# Designing a nanobody against hydroxymethylglutaryl-CoA reductase

## The starting design and how it sits

The starting design is a 121-residue nanobody (VHH) modelled against hydroxymethylglutaryl-CoA reductase from an Anaerolineae bacterium, possibly just one domain of it. Every structure and binding outcome here comes from computation, not experiment.

Target sequence: MSAVPSFLLKKLYLKGSLRNTERGFEFRIKNTLAPGTIVGLASLRVDGREVPLEVVTVAWEGGEARAAEVSPESPLSFGLNVEATLRVEGEQLPAGAHQISLTVVTKEVGKLTIPIADSV

Starting binder: QVQLVESGGGLVQAGGSLRLSCAASGFTISGSHSYWYRQAPGKEREWVAAILAGDDETRYADSVKGRFTISRDNAKNTVYLQMNSLKPEDTAVYYCNVLKAVNDKYSEQYWGQGTQVTVSA

Folding the sequences together gives this model.
């Protein structure tokens, strides 16, 4: 059981932000919880299928990082109200509803899984 | 020094009521989201209620909706859990928790020591 209630984790997802791009798809999150330090991305799953983190980029105002390179030695600062885009290269999503889960590892509270439900 | 201290637990008959307190020192509790958790013997700790920083928005686990009320008294720097219509299933150690910002980049998690609630038939 996560130390953060699921209703707060759901609020991190920016509803309506899931969309296809020329090279795959993307979605956005906003930190509405507390200032934090991301020391890794543990997984990204789309409709139950795991996405290799090597094809995932985290972008924010002022920078970007490859998801697979985020580590305790190269962490991401994720301050309060900061927005980040998760860009995924690969197949676009079929039209319709999708279930996505993003699991990150934080210094403050350990693993958190952000549940995302949206449509393209 | 940041500290959270729970009180108000005890033994109560089913159908009864208790009010738990979580007194904060070393920081202003209204500046952080505050949570109540509970842990029954042999079970994982589970979330019970939350009161959000600033605006007093509250949320509850389904198992306690309509029976428990979380509130905050900013003058006393204290969060409360009013527990009504108690059931034996509510028997647990109740913990107060906050995730407090230290600066604009980092937070720290704090727990109280817990207070025992025992509900007898």

Numbering runs sequentially along each chain, without an antibody scheme.

The binder's H33, Y35, W47, A50, L52 and R59 cover target P5 and the helical F7 and L8. Binder E57 forms a salt bridge with target K11, and binder Y37 hydrogen-bonds to the backbone of target A3. In CDR3, L99 lies against target L33, A34 and V109, A101 against target P35, and Y106 against target K107. Binder S107 hydrogen-bonds to target P35 and E108.

Each mutant carries replacements in the binder and is compared with the working design, the best so far.

## Facing the target's helix

Q: How does R59Y in CDR2 change binding?

A: Predicted binding stays about the same. R59 rests on target F7 but puts a positive charge near target K11. Tyrosine removes that charge and packs against both. Meanwhile, binder E57 loses its salt bridge, A50 leaves target F7 and L99 leaves target V109, so gains and losses may cancel. The working design keeps R59.

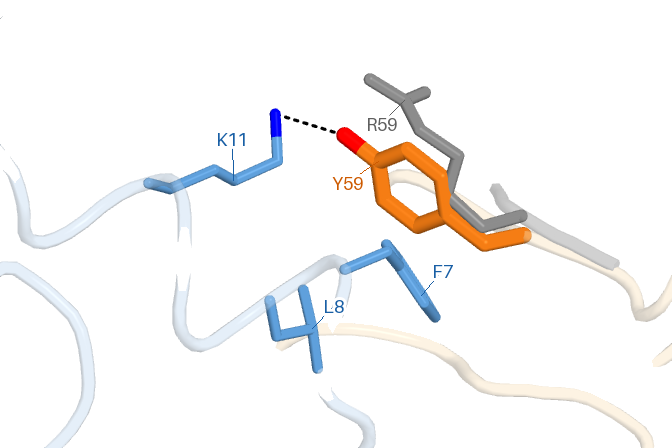
R59Y beside target F7, L8 and K11, with the old side chain gray, the new one orange and target residues blue. The close-ups each come from a single predicted structure, whose polar contacts are dashed; the text counts only contacts that most of the models share.

## CDR3 and the target's loops

Q: Is L99K in CDR3 worth making?

A: Probably not; binding is predicted to fall sharply. Leucine nestles against target L33, A34 and V109, whereas the lysine mutant has no reliable pose. A charge is probably costly among these nonpolar side chains, and L99 stays.

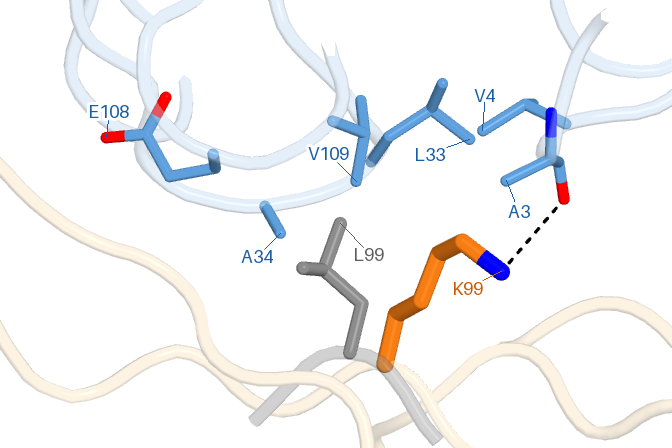
L99K with target A3, L33, A34 and V109.

Q: What is the call on S107L with Q109A, both in CDR3: keep, cut or indifferent?

A: Cut; modelled binding is far worse, and the mutant cannot be placed with confidence. Leucine lacks the hydroxyl that S107 offers to the backbone of target P35. Binder Q109 only grazes target A3, E108 and V109, which makes the serine the likelier loss, though the pair cannot establish that.

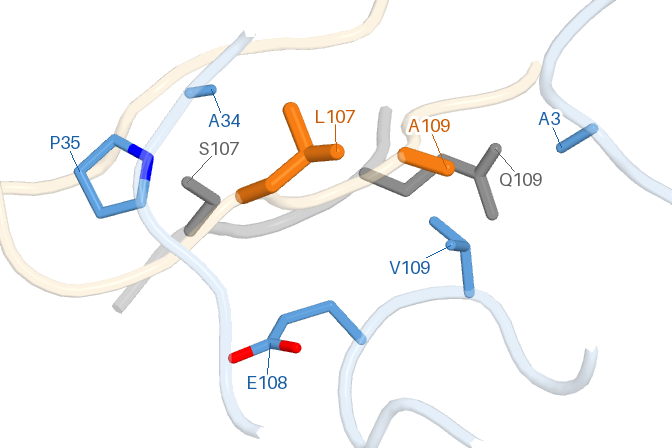
S107L and Q109A near target A3, P35, E108 and V109.

Q: Which binds more strongly, the working design or a mutant with L99M and D104L in CDR3?

A: The working design, by a wide predicted margin. The mutant has no dependable pose. Methionine is nonpolar but may fit target L33, A34 and V109 less snugly than leucine. D104 only brushes target P35, G79 and L80, yet could help shape its own loop. Either replacement may be responsible.

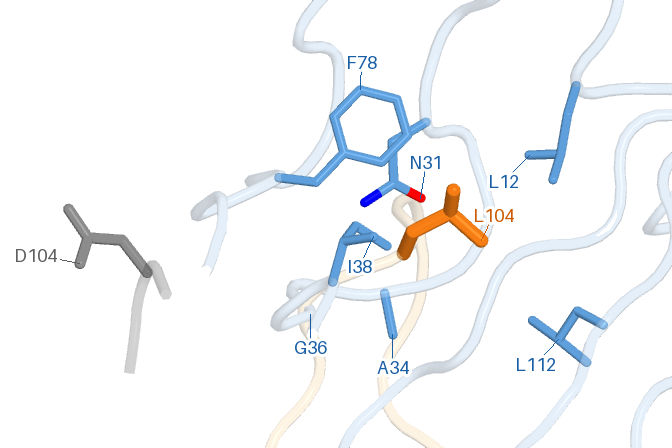
D104L, drawn on the working design's pose, with target residues including A34, G36 and F78.

## Position 52 and the helix

Q: Is binding lower or higher after L52I in CDR2?

A: Higher, the prediction says. Leucine packs against target L8, while isoleucine reaches both F7 and L8. Moving the branch closer to the backbone seems to suit this nonpolar helix face, even though binder L99 loses touch with target V109. This mutant becomes the working design.

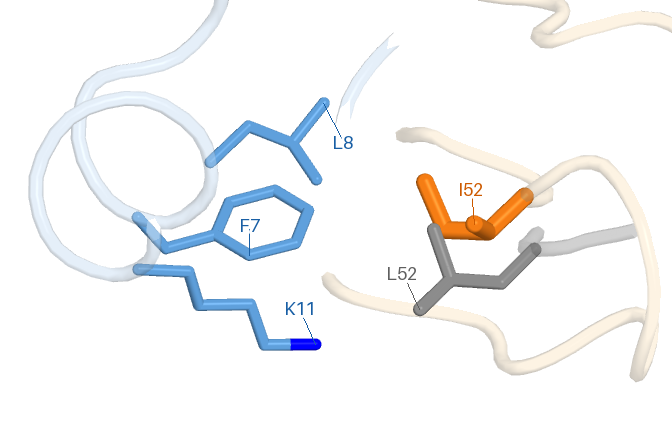
L52I beside target F7, L8 and K11.

Q: Which way does affinity move with I52F?

A: Steeply downward in the model. Isoleucine's fit against target F7 and L8 gives way to an uncertain pose. Phenylalanine is also hydrophobic, so its larger, rigid ring is the likely problem. I52 stays.

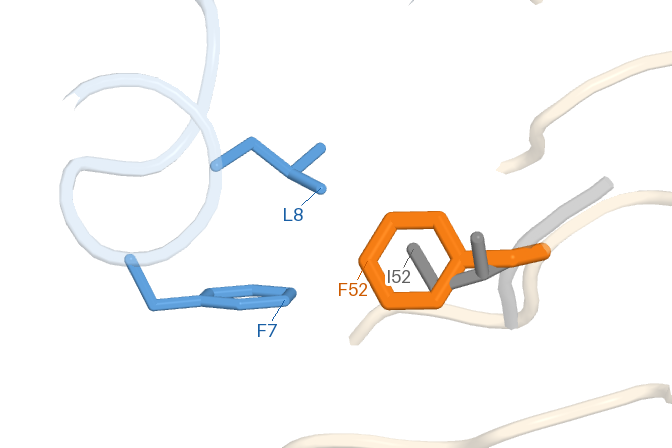
I52F, drawn on the working design's pose, with target F7 and L8.

Q: What do I52T and the CDR3 replacement K105D do to binding?

A: They severely erode predicted binding, leaving no trustworthy pose. Threonine branches like isoleucine but offers target F7 and L8 a smaller, more polar surface. K105D reverses a charge that only skims target P35, G36, T37 and S77. Their effects cannot be separated, and neither is kept.

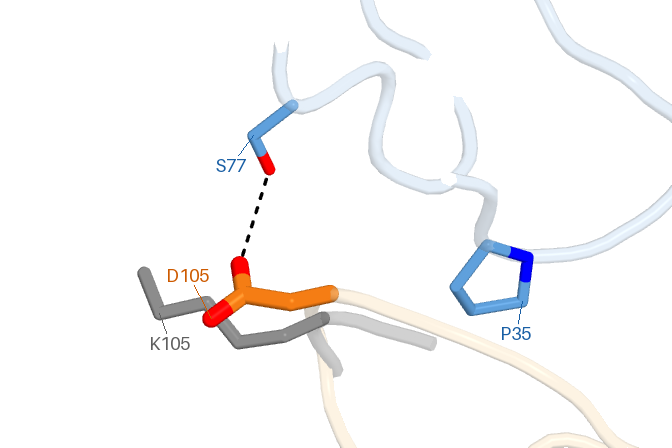
K105D near target P35 and S77.

## Along CDR3

Q: Is Q109E worth making?

A: Probably not; a large drop in binding is predicted, with no convincing pose. In the working design, binder Q109 packs against target V109. Glutamate has nearly the same shape, so its negative charge is the probable cause, perhaps through repulsion from target E108.

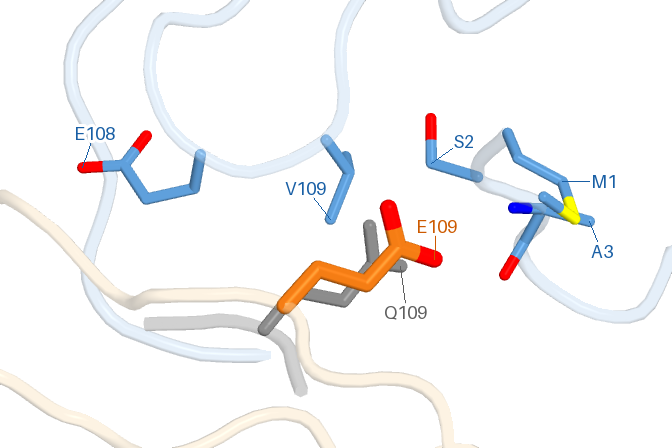
Q109E, drawn on the working design's pose, with target A3, E108 and V109.

Q: Keep, cut or indifferent on L99I with K105P?

A: Cut; predicted binding worsens greatly and the pose is unresolved. Isoleucine changes the shape that L99 presents to target L33 and A34. Proline restricts the backbone and removes its NH where K105 passes target P35 and G36. Either could upset the loop.

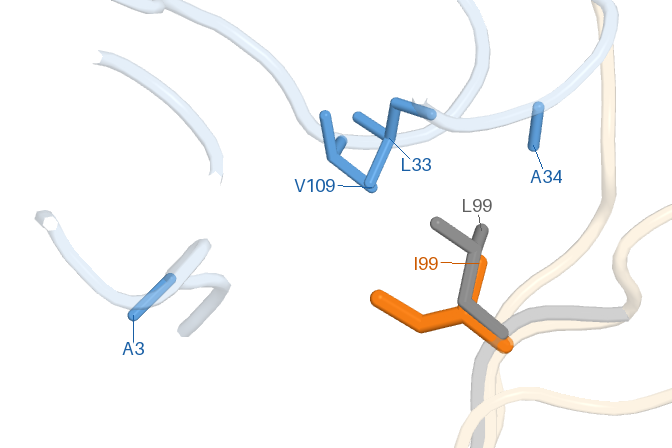
L99I, drawn on the working design's pose, with target A3, L33, A34 and V109.

Q: How does K105L with Q109Y rank against the working design?

A: The working design is predicted to bind much more strongly and is retained. Tyrosine keeps glutamine's contact with target V109 and adds A3, while leucine, like lysine, hardly meets the target. Binder D104 gains a backbone hydrogen bond with target L80, but binder S107 loses its backbone-to-backbone bond with target P35. This suggests an unfavorable shift of CDR3 despite the new contacts.

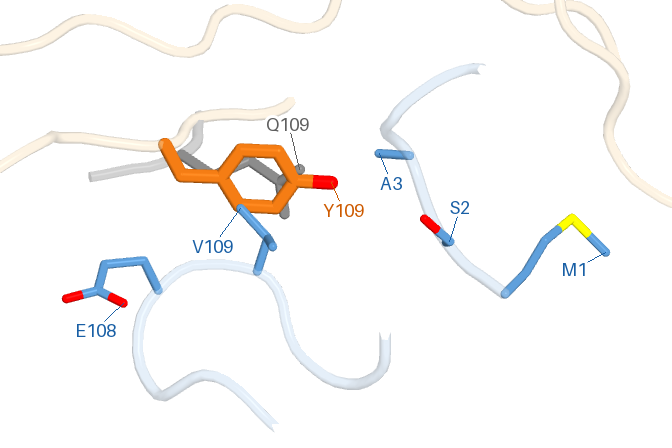
Q109Y near target M1, A3, E108 and V109.

Q: Is binding lower or higher after Y106F with S107L?

A: Far lower, by prediction, and no pose is credible. Both replacements remove a hydroxyl. Y106 now only grazes target P35, G36, T37 and E108, whereas S107 bonds to the backbone of target P35 through both side chain and backbone. The serine is again the stronger suspect.

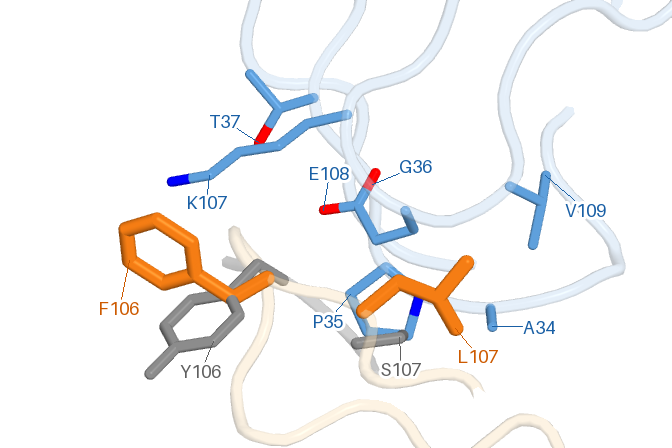
S107L and Y106F, drawn on the working design's pose, with target P35, G36, T37 and E108.

Q: Which way does S107T alone move affinity?

A: Sharply downward in the computed result, with no settled pose. Threonine keeps a hydroxyl and adds only a methyl group. Serine's close approach to target P35 probably leaves little room for more, so S107 stays.

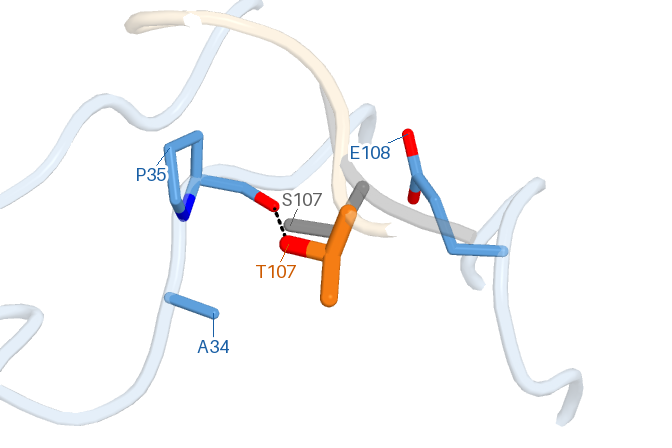
S107T beside target A34, P35 and E108.

Q: How do S107K and Q109S together change binding?

A: They are predicted to weaken it greatly, and the mutant's placement is uncertain. Lysine puts a long, charged chain where serine bonds to target P35, while Q109S shortens the side chain resting on target V109. Crowding at binder position 107 would fit, but is not isolated here.

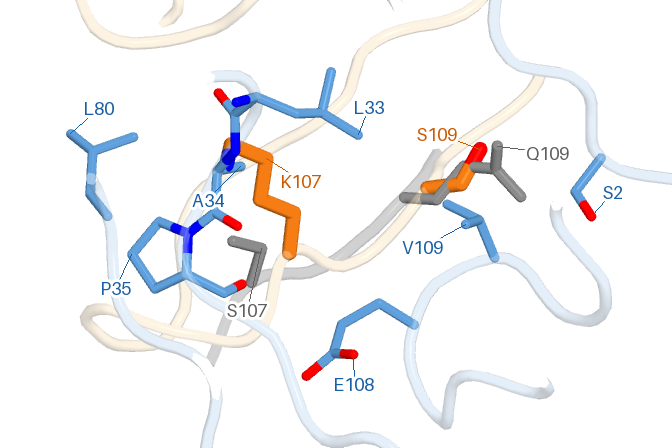
S107K and Q109S, drawn on the working design's pose, with target A34, P35, E108 and V109.

## Across the three loops

Q: Is Y35I in CDR1, together with Q109N, worth making?

A: Probably, yes; a gain in binding is predicted. Isoleucine keeps tyrosine's contact with target P5 but gives up L8. Asparagine, a shorter neutral amide, still rests on target V109, and binder L99 regains its contact there. Smaller side chains may let the surfaces settle together, though neither replacement can take the credit alone. Both enter the working design.

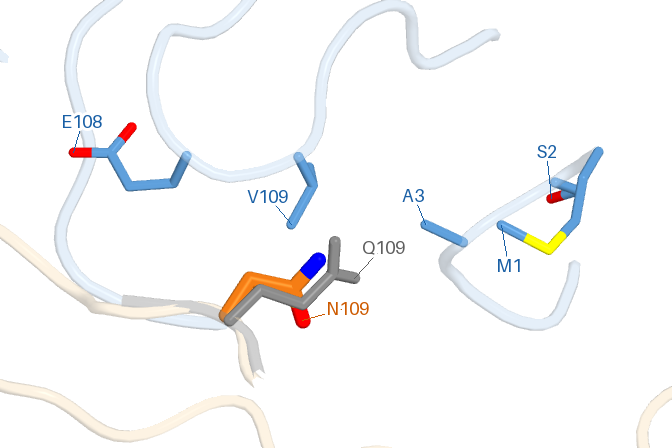
Q109N near target M1, A3, E108 and V109.

Q: Keep, cut or indifferent on R59H with N109Y?

A: Cut; modelled binding is much worse. Histidine stays on target F7 and eases the like-charge pairing with target K11, and tyrosine stays on target V109. However, binder L99 leaves target V109, and binder K105 and S107 lose their backbone-to-backbone bonds with target G36 and P35, respectively. Both mutants with Y109 lose that P35 bond, hinting that the ring displaces CDR3, though it is never tested alone.

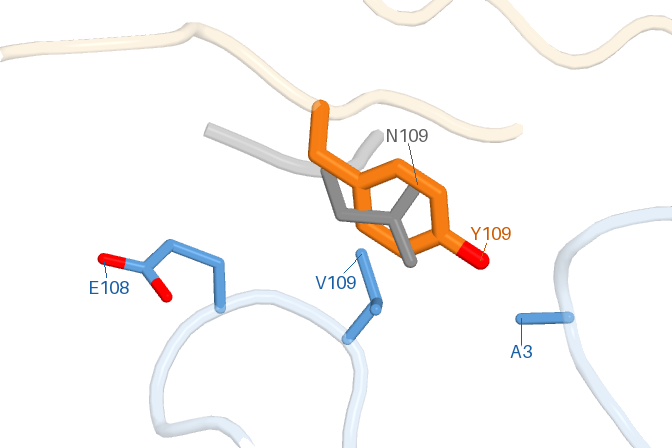
N109Y beside target A3, E108 and V109.

Q: Which binds more strongly, the working design or D104L with S107F?

A: The working design is far stronger in the prediction, and the mutant lacks a reliable pose. D104L removes a charge that barely reaches target P35, G79 and L80. S107F substitutes a bulky ring for the hydroxyl bonded to target P35. Crowding is plausible, but D104L may contribute too.

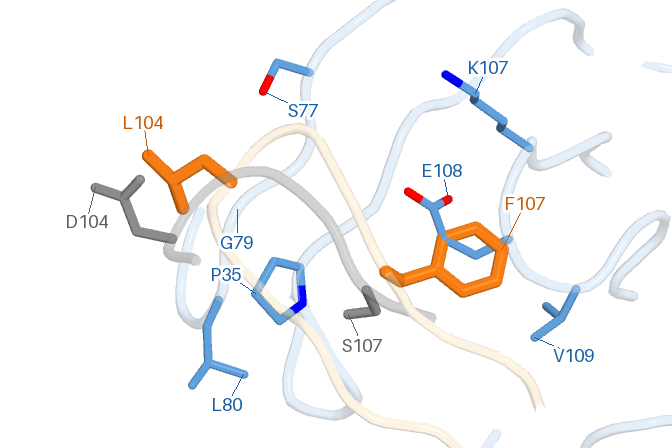
S107F and D104L, drawn on the working design's pose, with target P35, G79, L80 and E108.

## The resulting design

The best design overall carries Y35I, L52I and Q109N. It is predicted to bind far better than the start, with a confidently modelled interface.

Final binder: QVQLVESGGGLVQAGGSLRLSCAASGFTISGSHSIWYRQAPGKEREWVAAIIAGDDETRYADSVKGRFTISRDNAKNTVYLQMNSLKPEDTAVYYCNVLKAVNDKYSENYWGQGTQVTVSA

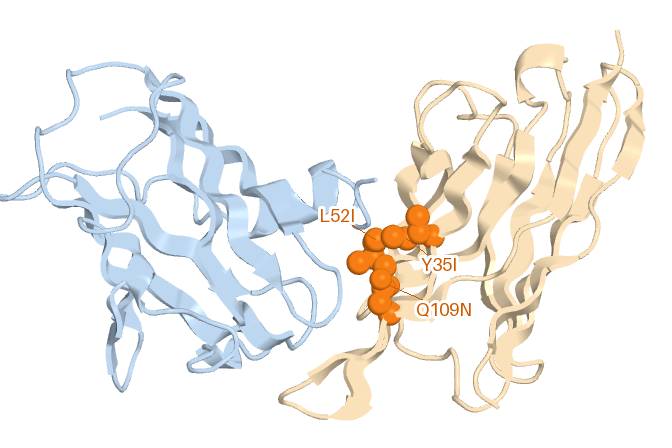
The whole final complex, with the target pale blue, the binder pale orange and the side chains that differ from the start as orange spheres.

## What this target wants from a binder

At target P5, F7 and L8, the predictions favor well-fitted nonpolar packing. Isoleucine at binder position 52 outperforms leucine, while phenylalanine fares much worse. Binder I35 covers target P5, though its benefit is seen only together with N109. Removing the positive charge at binder position 59, near target K11, brings no predicted gain in the mutants tried.

Binder W47 also covers target P5 and F7, H33 and Y37 bond to the backbones of target L33 and A3, and R45 and W111 pack against target M1. These binder positions are never varied, so their preferences are unknown.

In CDR3, the predictions favor leucine at 99 against target L33, A34 and V109, and serine at 107 against target P35. The final design also pairs the backbone of binder K105 with target G36 and rests A101 on target P35. At binder position 109, a neutral amide suits target V109.

The predictions argue against a positive charge at binder position 99, a negative charge at 109, phenylalanine at 52 and even slight extra bulk at 107. More tentatively, they disfavor tyrosine at 109 and changes that disturb CDR3's backbone bonds to target P35 and G36.